# Mutating a minibinder against a PQQ-dependent sugar dehydrogenase

The target, a PQQ-dependent sugar dehydrogenase from Burkholderiales, or possibly one domain of it: PHRSFSNHKGGLVRFGPDGFLYLATGDGGGGGDPLGNGQNLDSLLGKLLRIDVRNASAAAPYAVPATNPFVGQPNRRGKIWAYGLRNPWRYAFDPPTGLLYIGDVGQGRFEEVDVSAAGAAGLNYGWNLMEATSCFGTASCDRAGLTLPVLEYGHDGNGGCSIIGGFVYRGSAIPELQGRYFYSDLCSGWLRSFVFSGGAATDPQQFIANMGSVISFGEDGQKELYVLTAAGQVLRIERAAP

The starting design, a 74-residue minibinder: MEIDADVSGSFSVDVSDFSEKEIKEFKKEFAKYAKKIAKKVKKNSKGRKVKLYIVFLPDGDILLPFFLIRIFPK

Computed backbone of the complex, before any changes:
Amino acid sequence: PHRSFSNHKGGLVRFGPDGFLYLATGDGGGGGDPLGNGQNLDSLLGKLLRIDVRNASAAAPYAVPATNPFVGQPNRRGKIWAYGLRNPWRYAFDPPTGLLYIGDVGQGRFEEVDVSAAGAAGLNYGWNLMEATSCFGTASCDRAGLTLPVLEYGHDGNGGCSIIGGFVYRGSAIPELQGRYFYSDLCSGWLRSFVFSGGAATDPQQFIANMGSVISFGEDGQKELYVLTAAGQVLRIERAAP
Amino acid sequence: MEIDADVSGSFSVDVSDFSEKEIKEFKKEFAKYAKKIAKKVKKNSKGRKVKLYIVFLPDGDILLPFFLIRIFPK
């Protein structure tokens, strides 16, 4: 028998501040999500899933949290926490605020950062109806009920090709960076950040123009940040010498 | 070398052509793979507690296997 491995990883598997395990999934990789998986609540693709592993056993490796937004609804998967995602490569919770930041990789025009309030369940991030704040494949589309990104950038000019989401900086070594969400791009390799305030990305800054091809961020036990590159470098974010 | 952060892997597998026996064997091999990684993580964790989670989420013709290896502070 043949075994098919597909590189359809959607992103991280991480515990949230609520103690539940989150799993991000991509839309299936079909270019433009032609099957509509992101919007289809009967599919686990294009989603952020939430499960309970606190009482895991061989017979019952997880439970569906009763507080998941679609539990008990016909033709809707109970594991779903949020939907309408394309390729949520990296996401991170900011523990002091409970905010969830998602770097969702775009199709052809835009990359985006989505932010949700602590405990905001069942959000529709809009894919494939929209790419970032633009209608996908149509001149107009209904935005009602969608959670639009707080930040987007294009694939030309000073943008990139694939957003690499990071973390909100909560370390102690660089106090002037406290509370800033850091992110990068696979193609462009810049180091950028913003402060999420008043429902918006504010005070955008670029700290480094090009670190090479960035594939992920890392966080140590002291909450200091690192950048991982495709070349195999692990770069620590540090205060510049005066 | 010390490993001090959680280690995980997640996958999307098309199982439309798999028999029930083949799915069971795949899960067994995936679990073996995850356990090998957990053993390496434990060796490099300086005696900290390490817990392995293995989950398979079915979605029609797609199986979503994942593992998470959590390292607890002392």

The target site has a hydrophobic center, formed by V13, F15, L21, L23, L49 and I51 on strands. Surrounding loops add the nonpolar L44, L45 and V53, the aromatic F5 and Y62, several glycines, and the positively charged K9, R77 and K79. The starting binder meets this surface mainly with its second and third strands.

All structures here, and all judgments that binding goes up, goes down or holds, are computed rather than measured. Each step mutates the best design so far, called the parent, and is compared with it.

## The binder's strands and the hydrophobic center

What happens with L57K+L64K+F66M? In the parent, binder L57 rests against target Y62 and K79, binder L64 against target L44, and binder F66 against target V13, L21, L23 and I51.

Predicted affinity falls sharply, and the variant cannot be placed reliably on the target. Burying lysine is costly, especially near the target's positive K79, and methionine lacks the broad face of phenylalanine. Any of the three mutations could be responsible.

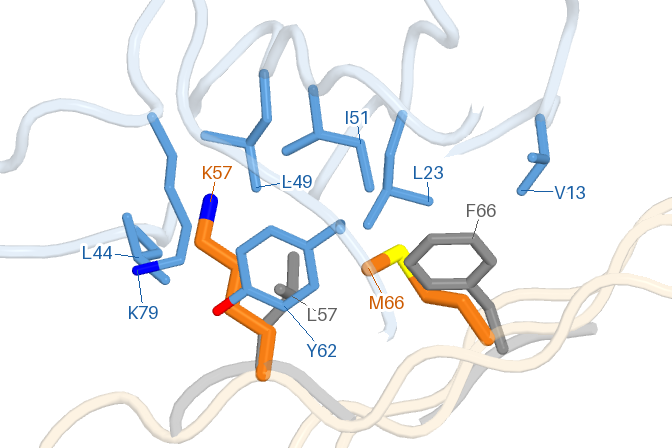
F66M and L57K near target V13, L23, I51, Y62 and K79, with the variant laid onto the parent's pose, old side chains in gray, new ones in orange and target residues in blue. In every panel, a dashed line is a polar contact in that particular model; the discussion ignores those that don't recur across predictions.

How does S10D+F18W+F66L fare? Binder S10, on the first strand, grazes target K9, G11 and V13. The binder's loop residue F18 leans on target R3, while its F66 covers the hydrophobic center.

There is a large fall in predicted affinity, with no convincing bound arrangement. Leucine may underfill the space at position 66, though a new charge at 10 or a larger ring at 18 could also interfere.

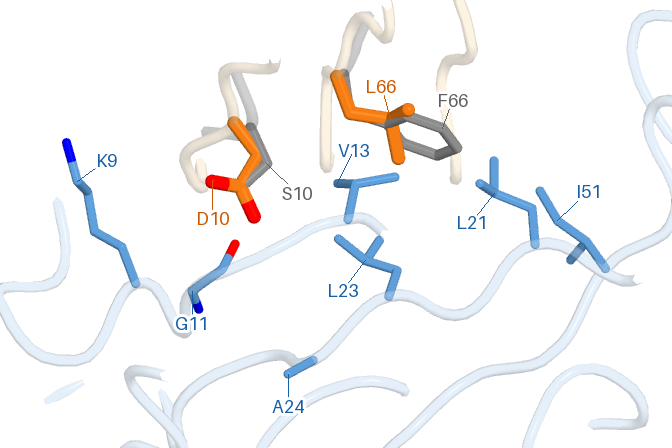
S10D and F66L, shown with target K9, G11, V13, L21, L23 and I51.

What does F18M+E22D+L57F do? Binder F18 touches target R3, binder E22 sits on the helix without a lasting target contact, and binder L57 meets target Y62 and K79.

Predicted affinity falls far below the parent's. The binder's position becomes uncertain, so no contacts are available to explain the loss or assign it to one mutation.

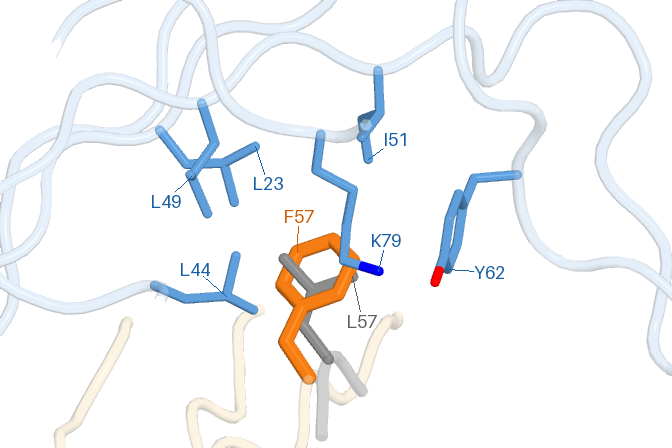
L57F among target L23, L44, L49, I51, Y62 and K79.

What follows from S10W+F26W+D59T? Binder S10 makes only glancing contact, and F26 on its helix makes none that persists. Binder D59 lies against target S43 and L44, hydrogen-bonds to S43 and the L44 backbone, and forms a salt bridge with target R77.

This step brings a steep fall in predicted affinity and leaves no dependable model of the complex. Threonine cannot supply the charge for the salt bridge, and tryptophan may crowd the first strand against the target.

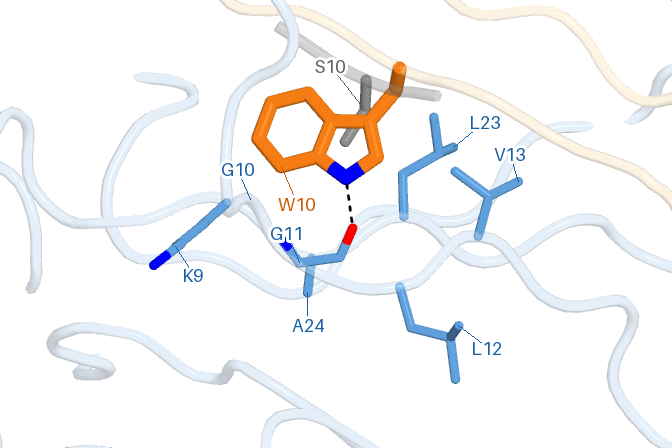
S10W beside target K9, G10, G11, L12 and V13.

And Y53I+L64P+L68F? Binder Y53 contacts target F15 and V53. On the third strand, binder L64 meets target L44, and binder L68 meets target V13 and F15.

Again predicted affinity falls a long way, and the binding mode is unresolved. Proline is a plausible cause, since it removes a backbone hydrogen-bond donor and tends to disrupt strands. The other two mutations also reshape the surface offered to target F15.

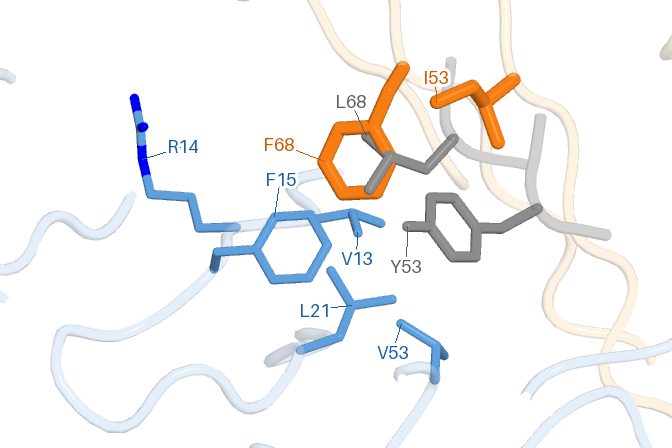
L68F and Y53I with target V13, F15, L21 and V53.

What about F26V+Y53I? Binder F26 has no regular partner on the target, while the ring of binder Y53 lies against target F15 and V53.

Predicted affinity falls heavily even without the proline, and no trustworthy pose emerges. Both variants containing Y53I fare poorly, which suggests that the ring matters. Neither isolates it, however, and shrinking F26 might loosen the binder's own fold.

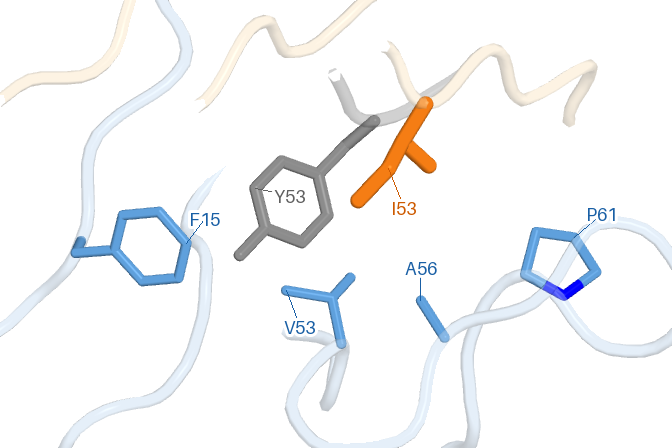
Y53I near target F15, V53, A56 and P61.

## The binder's loops and neighboring strands

How does the design respond to S12M+F18M? Both positions are in binder loops, where S12 only brushes target S6 and F18 rests on target R3.

Predicted affinity rises, and this variant becomes the parent. Binder M12 now reaches target K9 and L45, whereas binder M18 merely skims target P1. The gain probably comes from M12, whose flexible, nonpolar side chain suits a leucine and the hydrocarbon stem of a lysine, although it is not tested alone.

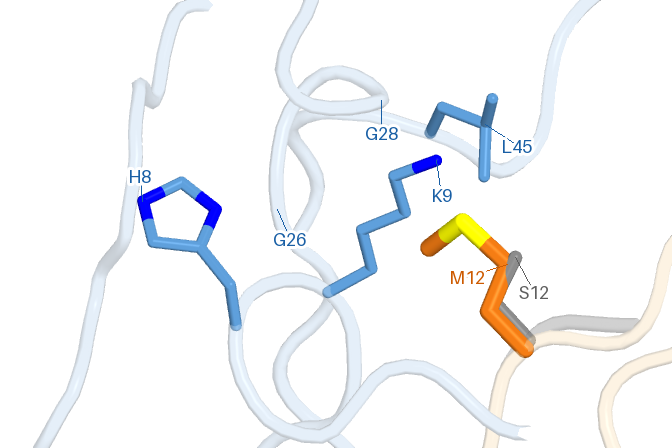
S12M with target H8, K9, G26, G28 and L45.

What does D4E+L57F do to this parent? The binder's loop residue D4 lightly touches target E219 and G221, and its L57 still lies against target Y62 and K79.

The result is a large fall in predicted affinity, without a reliable placement, so neither mutation is kept. The longer glutamate might bring its charge closer to target E219, but no modelled contacts confirm this.

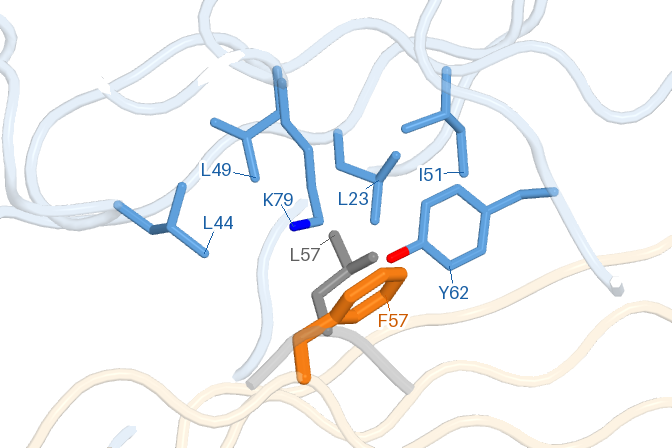
L57F surrounded by target L23, L44, L49, I51, Y62 and K79.

What comes of S8N+F11A+L57F? Binder S8, on the first strand, grazes target V13. The binder's loop residue F11 sits against target F5, and its L57 against target Y62 and K79.

Here predicted affinity rises, and all three mutations pass into the parent. Binder N8 lies against target V13 and hydrogen-bonds to its backbone, while binder A11 only brushes target S6 and G10. Binder F57 keeps the leucine's partners and adds target L23, L44, L49 and I51. Elsewhere, binder M12 gains target G28, and binder F66 loses target L21 and I51.

The new ring appears to fill the hydrophobic center more fully, taking over part of the role of binder F66. Yet L57F also features in two large losses, so its value seems to depend on the accompanying mutations, and it cannot take the credit alone.

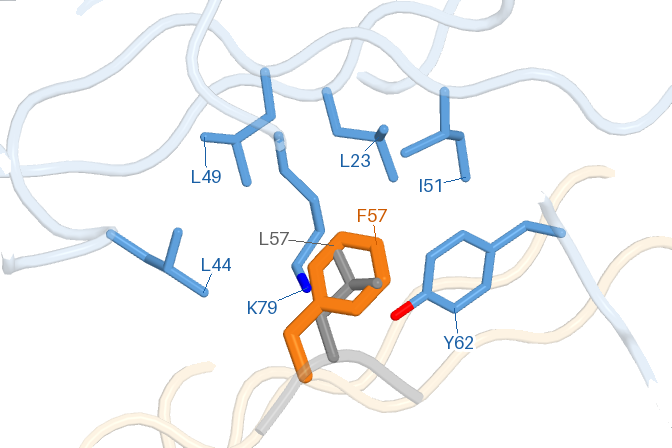
L57F and target L23, L44, L49, I51, Y62 and K79.

## The helix and the edges of the site

What is the effect of F26Y+F30L+L68N? In the current parent, helix residues F26 and F30 both contact target F5, and binder L68 covers target V13 and F15.

Predicted affinity falls sharply. The binder adopts a different pose, in which none of the three new side chains keeps a steady hold on the target. Polar asparagine is probably a poor match for target V13 and F15, and the helix mutations may disturb the rings gathered around target F5.

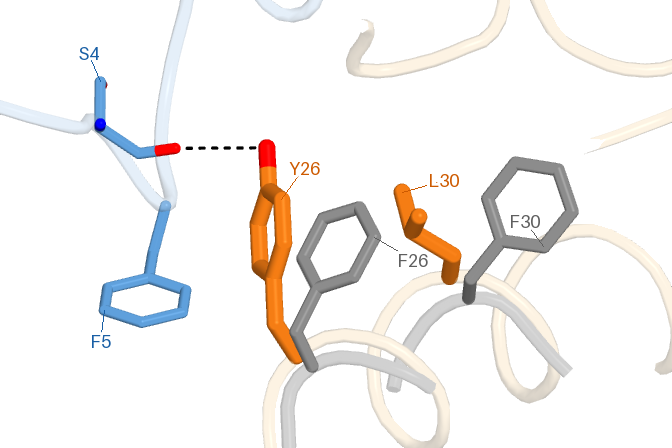
F26Y and F30L near target S4 and F5, with the parent laid onto the variant's pose.

Does I3H+F30Y+K35R make a difference? The binder's loop residue I3 rests on target Y226. On its helix, F30 touches target F5 and K35 has no consistent target contact.

Predicted affinity is essentially unchanged, and the parent stays. Binder H3 just grazes target E219 and D220, while binder Y30 and R35 make no lasting contact. The original contacts at positions 3 and 30 therefore seem dispensable, at least in this combination.

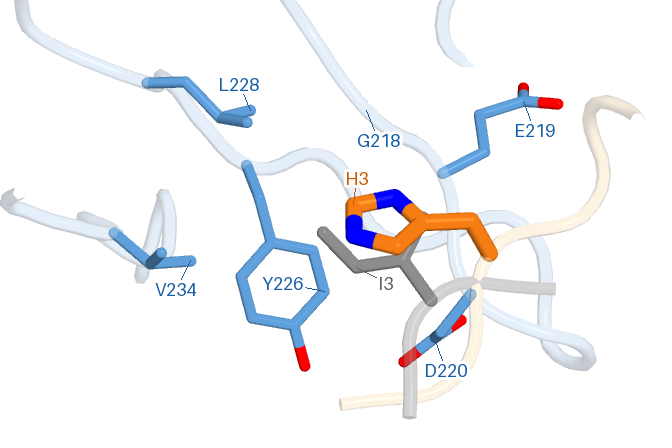
I3H beside target E219, D220, Y226 and V234.

Where does F26V+L64Q lead? Binder F26 adjoins target F5, and binder L64 now lies against both L44 and L45 of the target.

It leads to a steep fall in predicted affinity and an ill-defined complex. Glutamine would put a polar amide against two leucines, and valine removes a ring from the helix. Every replacement tried at either position accompanies a large loss, though always alongside other mutations.

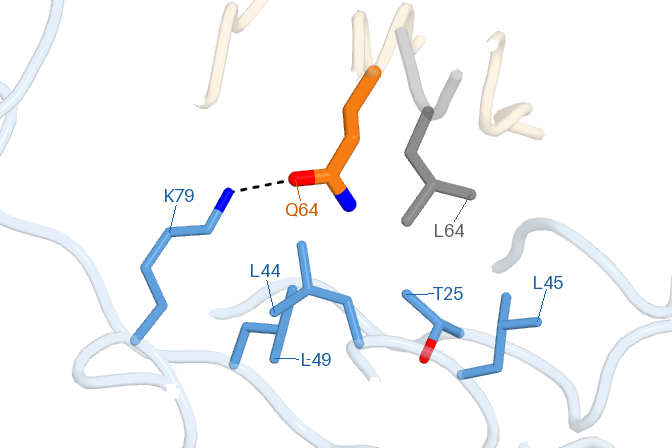
L64Q with target T25, L44, L45, L49 and K79.

What happens with M12E+F57L? Binder M12 nestles among target K9, G26, G28 and L45. Binder F57 spans target L23, L44, L49, I51, Y62 and K79.

Predicted affinity falls greatly, and the binder has no credible position on the target. Glutamate could in principle pair with target K9, but it may be too polar for the space methionine fills. Leucine serves at 57 in earlier parents, though restoring it probably gives up the ring's extra reach.

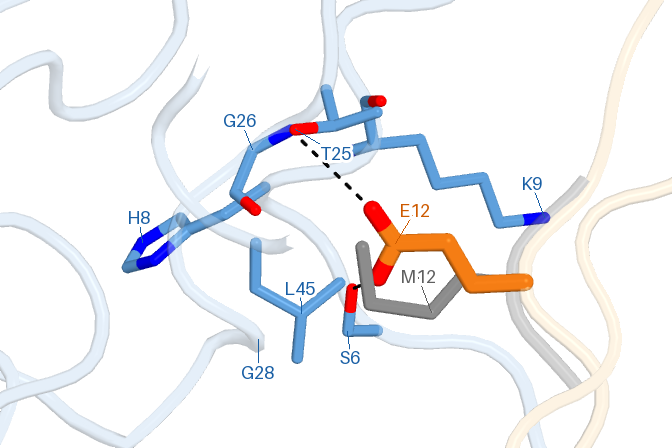
M12E near target K9, G26, G28 and L45.

How does I3H+D6L+V41A compare with the parent? Binder I3 contacts target Y226, whereas D6 in a binder loop and V41 on the helix have no steady target partners.

Its predicted affinity falls far lower, with no secure pose. The contacts do not explain this. Since I3H is tolerated in an earlier step, D6L or V41A seems the likelier cause, perhaps through an effect on the binder's fold.

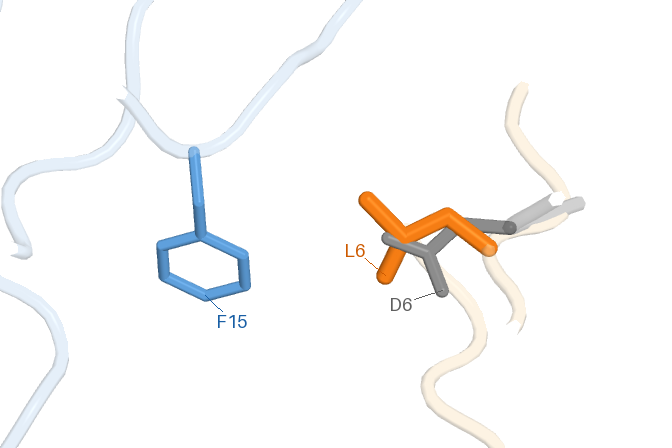
D6L shown with target F15.

What does M12L+F30E+Y33W bring? Binder M12 lies by target K9, G26, G28 and L45, while helix residues F30 and Y33 both meet target F5.

It brings a large fall in predicted affinity, along with a changed pose. Binder L12 touches target T25 and L49, binder E30 forms a salt bridge with target K9, and binder W33 rests on target W89 and I215. These contacts belong to a different arrangement, and apparently do not make up for losing the parent's fit.

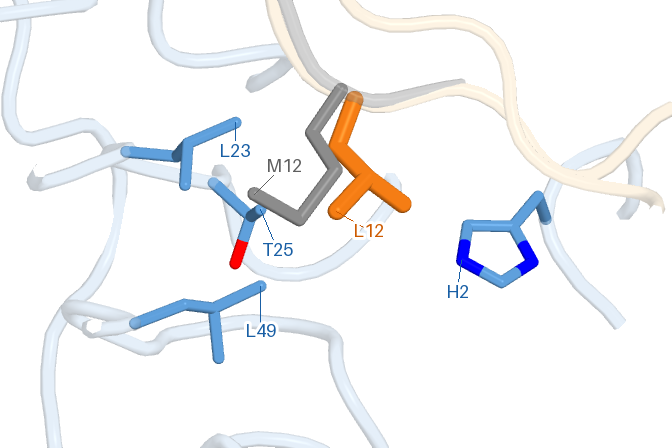
M12L with target H2, L23, T25 and L49, with the parent laid onto the variant's pose.

## The whole interface

The best design carries S8N+F11A+S12M+F18M+L57F. Its predicted affinity is far above that of the start, and its interface is modelled with confidence.

Its sequence: MEIDADVNGSAMVDVSDMSEKEIKEFKKEFAKYAKKIAKKVKKNSKGRKVKLYIVFFPDGDILLPFFLIRIFPK

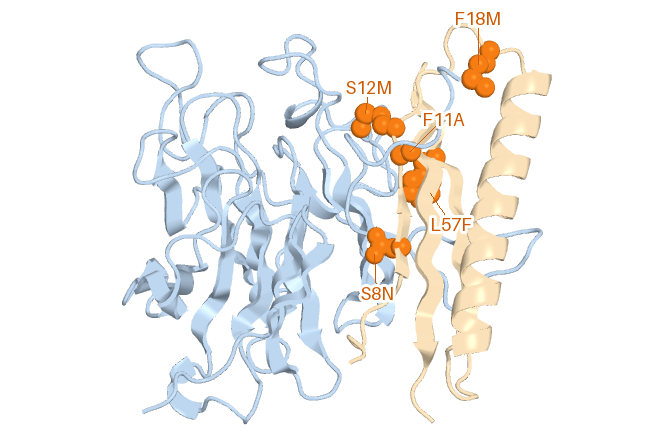
The final complex, with the target in pale blue, the binder in pale orange and side chains that differ from the start as orange spheres.

The predictions favor a binder that covers the target's center with aromatic and aliphatic side chains on strands. Binder F57 reaches from target L23 to Y62, with binder V55 beside it on target I51 and Y62. Binder L64 covers target L44 and L45, binder F66 meets target V13 and L23, and binder Y53, L68 and R70 gather around target F15.

At the edges, they favor short polar side chains that can reach the target's backbone. Binder N8 hydrogen-bonds to target V13, binder S10 to target G11, and binder D59 to target L44 while also pairing with target R77. A flexible, nonpolar methionine suits binder position 12. The helix offers aromatic F26, F30 and Y33 to target F5, although the F30 contact appears optional.

The predictions argue against charged or polar residues on the binder's hydrophobic face, proline within its third strand, removal of the rings at 26, 53 or 66, and loss of the acid at 59. These cautions are inferences from mutations made together, and as L57F shows, the same mutation can appear in both poor and improved designs.